# Fitting a nanobody to a plasmid maintenance killer protein

Our target was a plasmid maintenance system killer protein from Oscillatoriales, possibly just one domain of it. The site was a largely helical surface where hydrophobic side chains lay beside charged ones.

Here is the target: MALIDNQGIIRQAARNLPDSLRFRFLEALAELETPECFAKKQFPKTNLRRVKGLSPAIYTANIDHRGSWQIHLQYHEGNLFLKRLIIGSQTGEKPESIDLISNLNEF

And here is the starting binder, a nanobody: QVQLVESGGGLVQAGGSLRLSCAASGSSISLYAMGWYRQAPGKQRELVAAIIRIGFILYADSVKGRFTLSRDNAKNTVYLQMNSLKPEDTAVYYCNVLPPKKYWGQGTQVTVSS

Numbering runs sequentially along each chain, without an antibody scheme. All the structures and binding effects we will look at were predicted by computer, not measured in a laboratory.

At the start, the binder's CDR2 loop made most of the contacts, meeting the target's I10 and the stretch from R22 to E33. Each mutant was built on the best design so far.

## 1. A33N+F56A

Carrying A33N+F56A, the binder was predicted to attach far less firmly. Its A33, in CDR1, had rested against the target's A30, while its F56, in CDR2, had covered I10, F25 and L26. The mutant could not be placed reliably. Crowding in a polar group or losing the ring could each explain that, and we kept the starting design.

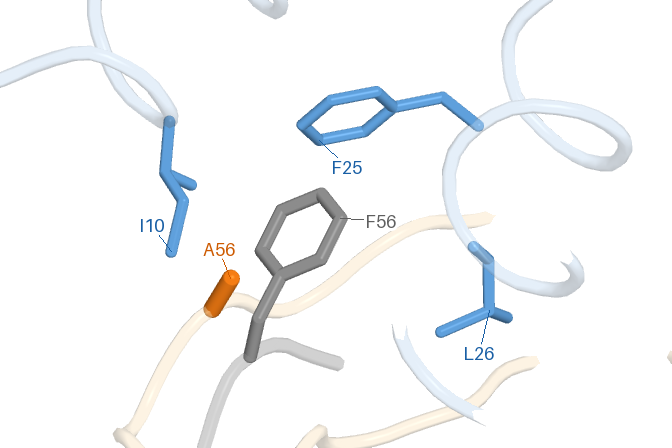
F56A beside target I10, F25 and L26, with the old side chain gray, the new one orange and target residues blue. Each close-up shows one of several predicted models, with close polar atoms joined by dashes; the text follows the consensus of the predictions, so the two can differ.

## 2. I52T+L98I

I52T+L98I improved predicted affinity, and both edits were carried forward. At binder position 52, threonine kept the target's L26 and L29 but let go of A30. In CDR3, I98 settled against L26, where leucine had only grazed L26, A30 and T34. The binder's I54 and F56 also reached further, though its A60 left the target's F23. Perhaps the loops seated better, but we could not credit either edit alone.

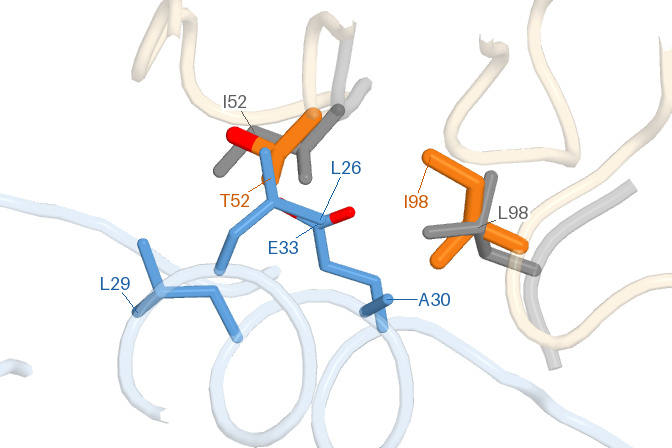
I52T+L98I with target L26, L29, A30 and E33.

## 3. I54T+I98L

I54T+I98L likely disfavored complex formation, so we dropped it. The binder's I54, in CDR2, had touched the target's L3, I4, D5, I10 and L82. Threonine held only L3 and I10 of these, while adding a hydrogen bond to E33. Position 98 met L26 either way. The new bond may have been poor payment for the lost packing, although two things had changed at once.

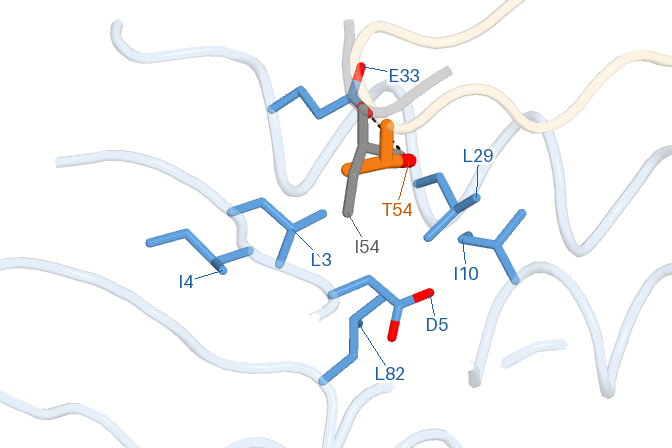
I54T among target L3, I4, D5, I10, L29, E33 and L82.

## 4. T52K

Carrying T52K, the binder was expected to bind much worse than the best design so far. Its threonine had nestled against the target's L26 and L29, and with lysine no dependable complex emerged. A long, charged side chain probably had neither room nor a partner between those leucines. T52 stayed.

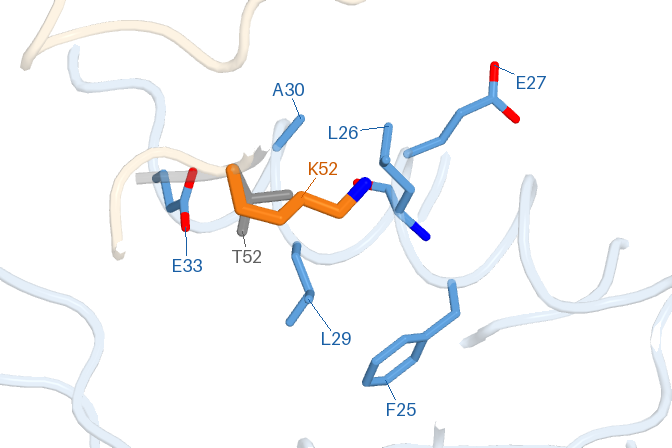
T52K, laid onto the earlier design's pose, near target F25, L26, E27, L29, A30 and E33.

## 5. I54F

Next came I54F, probably far looser than the best design so far. The binder's isoleucine had fitted among the target's L3, I4, I10 and their neighbors, with its backbone bonded to E33. Phenylalanine left the binding geometry uncertain. It was hydrophobic too, so the likely problem was the size and shape of its ring. We kept I54.

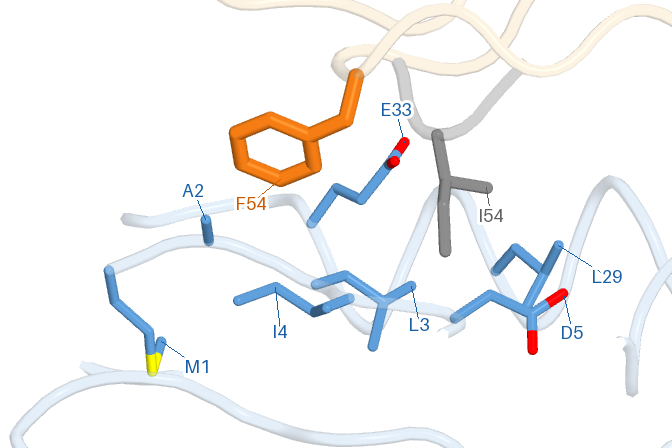
I54F with target M1, A2, L3, I4, D5, L29 and E33.

## 6. I54Y+F56W

With I54Y+F56W in place, the binder fell far short of the best design so far in the predictions, and we set it aside. Its I54 and F56 had shared the target's I10, with F56 also touching A14, F25, L26 and L29. Again, no trustworthy arrangement was found. Enlarging both plausibly overfilled the space, though we could not judge tryptophan separately.

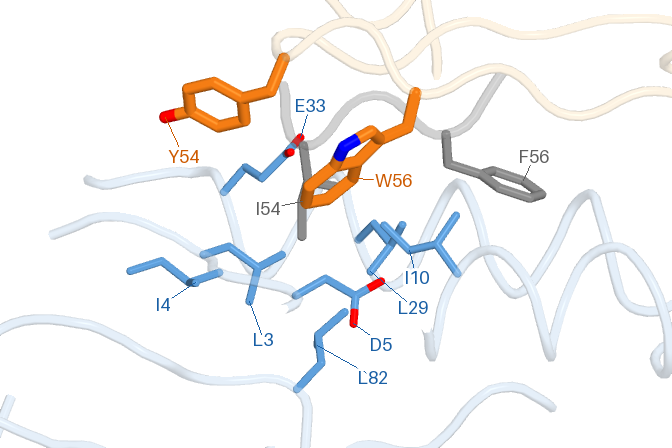
I54Y+F56W near target L3, I4, D5, I10, L29, E33 and L82.

## 7. L58E+P99L

Carrying L58E+P99L, the binder was predicted to attach more firmly, and this became the best design so far. In CDR2, E58 gave up the target's L26 but stayed against R22 and F23, putting a negative charge beside an arginine. In CDR3, L99 reached A30 and E31, where proline had made no lasting contact. The binder's P100 also gained the target's E36, while a few contacts elsewhere lapsed. Either the charge or the wider CDR3 footprint could have helped.

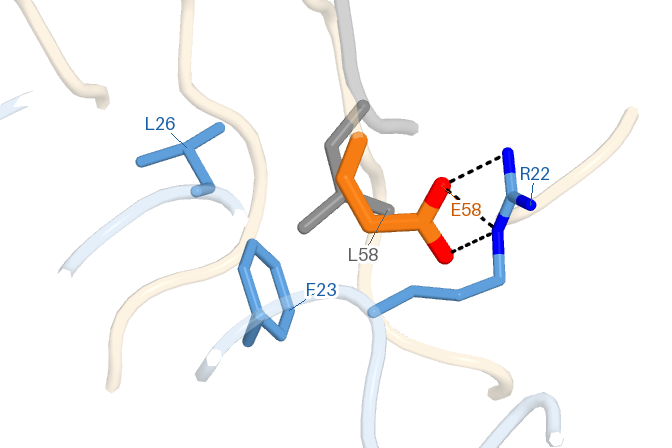
L58E beside target R22, F23 and L26.

## 8. T52V+E58M

T52V+E58M sharply weakened predicted affinity and was discarded. The binder's V52 added the target's A30 to L26 and L29, and M58 touched R22 and F23 just as glutamate had. In CDR3, I98 traded A30 for L26, and P100 lost E36. Both edits removed polar groups, which may have mattered, but the contacts hardly explained so large a drop.

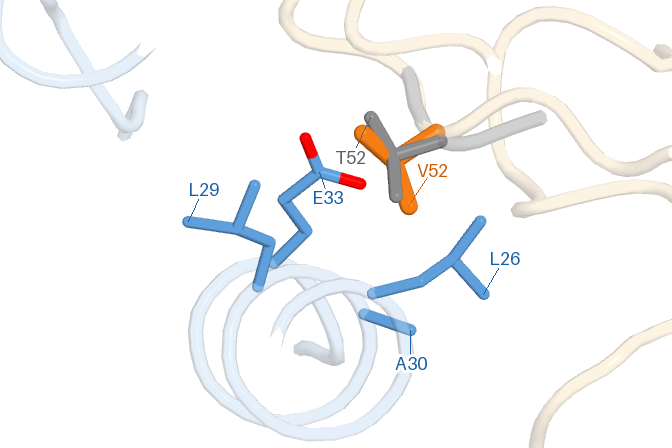
T52V with target L26, L29, A30 and E33.

## 9. F56A+L99W

F56A+L99W likely worked against complex formation, and neither edit was kept. Alanine at binder position 56 retained the target's I10 and L26 but lost F25 and L29. Tryptophan at 99 left A30, kept E31 and spread to T34, P44 and K45. Those new contacts may not have made up for the missing phenylalanine, or the bulky tryptophan may itself have been a burden.

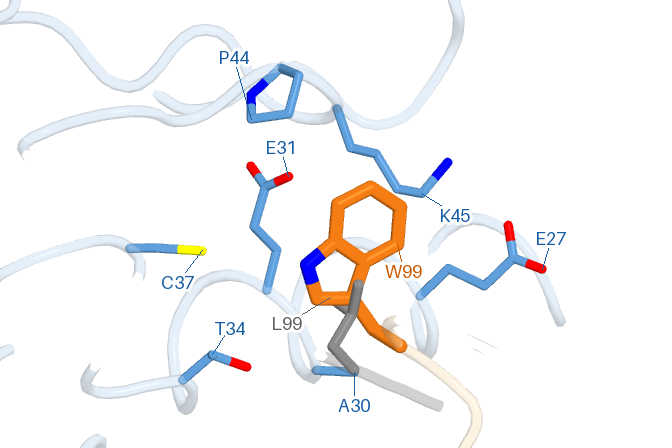
W99 replacing L99 near target E27, A30, E31, T34, C37, P44 and K45.

## 10. I54T

Carrying I54T alone, the binder was predicted to bind far worse than the best design so far. Its backbone bond to the target's E33 survived, but threonine lost I4, D5 and I10 and kept only L3. Taken with the aromatic mutants, this suggested a pocket that needed a hydrophobic side chain of about isoleucine's size. I54 remained.

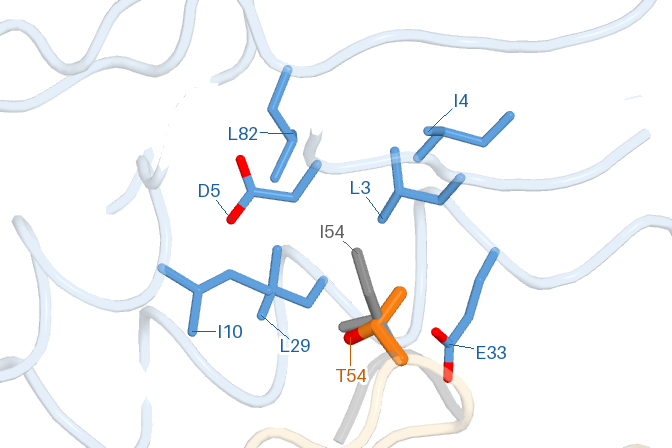
I54T surrounded by target L3, I4, D5, I10, L29, E33 and L82.

## 11. E58M

Then we had E58M by itself, probably looser than the best design so far. The binder's methionine kept the target's F23 and gained L26 but left R22, which suggested that pairing with the arginine was worth more than extra hydrophobic contact. We kept E58. This drop was milder than with T52V+E58M, so valine had probably added to that earlier loss.

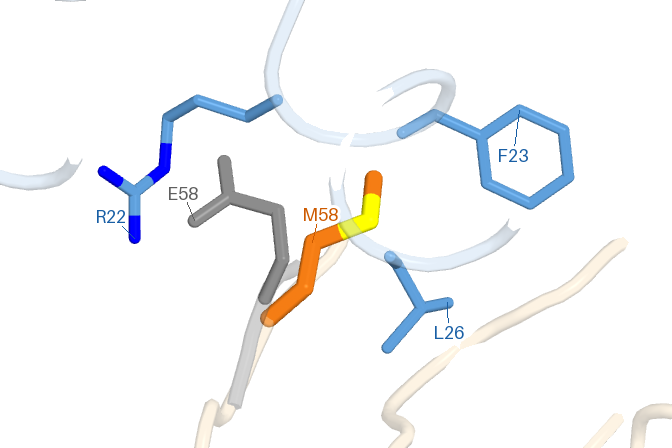
E58M beside target R22, F23 and L26.

## 12. L99A

With L99A in place, the binder outperformed the best design so far in the predictions and replaced it. Alanine still touched the target's A30 and E31, so leucine's extra bulk had apparently been unnecessary. The binder's Y32, in CDR1, now met T34 and hydrogen bonded to E36, and its framework A60 returned to F23. The smaller side chain may have let the surfaces settle closer.

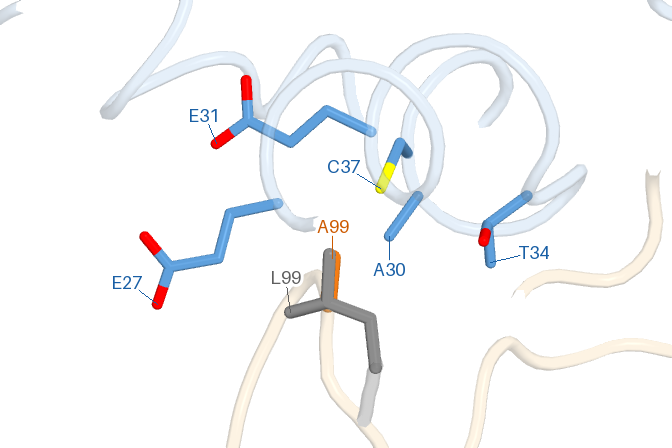
L99A with target E27, A30, E31, T34 and C37.

## 13. T52A+R53H

Carrying T52A+R53H, the binder was predicted to attach about as firmly as before, and the edits were not adopted. Its A52 kept the target's L29 but lost L26. Next door in CDR2, H53 preserved the backbone hydrogen bond to E33 but lost arginine's other contacts with that residue. Gains elsewhere, including a salt bridge from binder K102 to target E36, may have evened things out.

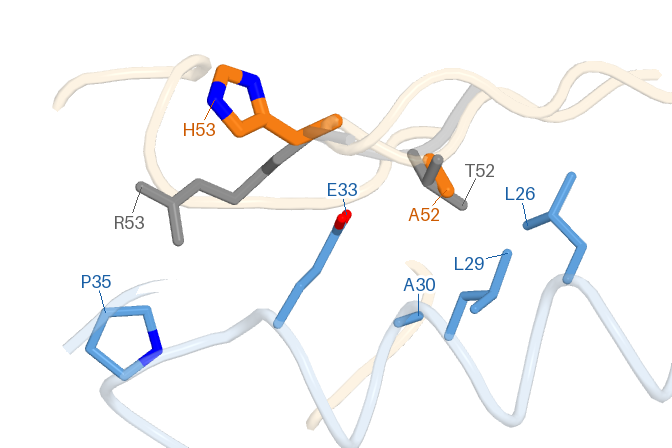
T52A+R53H near target L26, L29, A30, E33 and P35.

## 14. F56R

F56R greatly weakened predicted affinity, so F56 stayed. Where the binder's ring had covered the target's I10, F25, L26 and L29, arginine touched only L29. The binder's A99 also came away from A30 and E31. A charged side chain on this hydrophobic patch seemed to disturb the fit well beyond its own position.

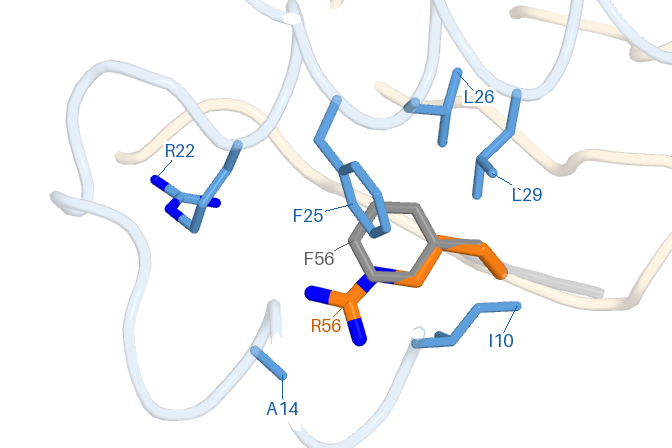
F56R among target I10, A14, R22, F25, L26 and L29.

## 15. R53H+F56T

R53H+F56T likely made complex formation much less favorable, and we dropped it. The binder's H53 still touched the target's E33 and kept its backbone bond, but lost arginine's second hydrogen bond. T56 only brushed I10, L26 and L29 and no longer reached F25. Since histidine had been tolerated alongside T52A, losing the ring was the likelier cause.

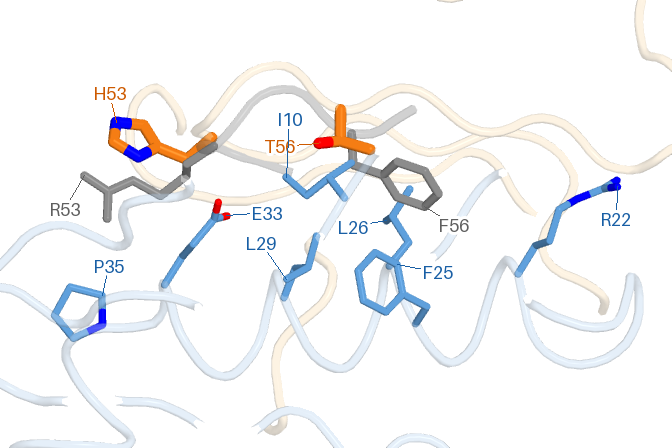
R53H+F56T with target I10, R22, F25, L26, L29, E33 and P35.

## 16. Y32L+E58P

Carrying Y32L+E58P, the binder was expected to bind worse than the best design so far, and neither edit was kept. Its L32 lost tyrosine's contact with the target's T34 and the hydrogen bond to E36. P58 touched R22, F23 and L26 but could not form the salt bridge glutamate had made with R22. The binder's Y59 and D61 bonded to R22 instead, apparently without making up for the two lost polar interactions.

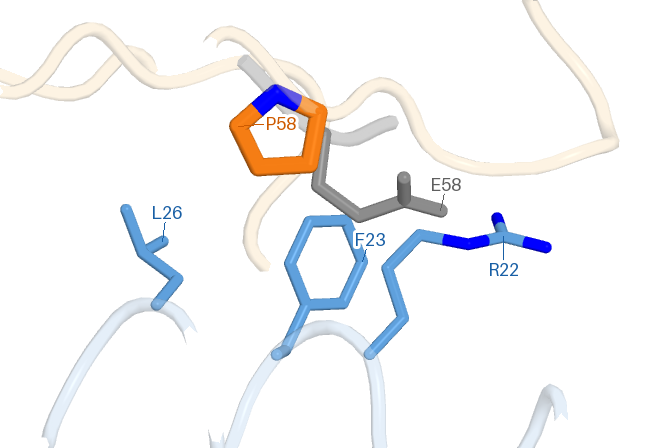
E58P beside target R22, F23 and L26.

## What this target wanted from a binder

The best design overall was mutant 12, which differed from the start by I52T+L58E+L98I+P99A. It was predicted to bind far better than the starting nanobody, with a confidently modelled interface.

Here is its sequence: QVQLVESGGGLVQAGGSLRLSCAASGSSISLYAMGWYRQAPGKQRELVAAITRIGFIEYADSVKGRFTLSRDNAKNTVYLQMNSLKPEDTAVYYCNVIAPKKYWGQGTQVTVSS

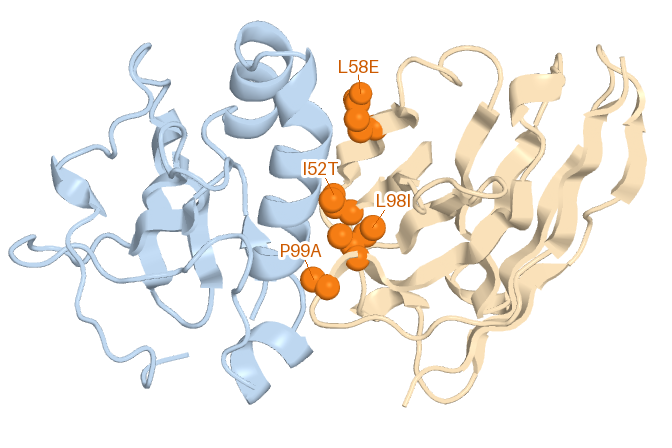
The whole final complex, with the target pale blue, the binder pale orange and side chains that differ from the start as orange spheres.

Above all, the predictions favored a well-fitted hydrophobic core in the binder's CDR2. Position 54 wanted isoleucine against the target's L3, I4 and I10, and position 56 wanted phenylalanine across I10, F25, L26 and L29. Position 52 suited a small residue such as threonine beside L26 and L29.

Around that core, they favored glutamate at binder position 58, facing the target's R22, and a compact alanine at 99, against A30 and E31. The binder's R53 and Y32 supplied hydrogen bonds to the target's E33 and E36, and its I98 lay along L26, E27 and A30, though none of those three was tested alone.

The things to avoid, by these predictions, were long positive side chains at binder positions 52 and 56, aromatic or small polar residues at 54, shrinking the ring at 56, and trading the charge at 58 for more hydrophobic contact.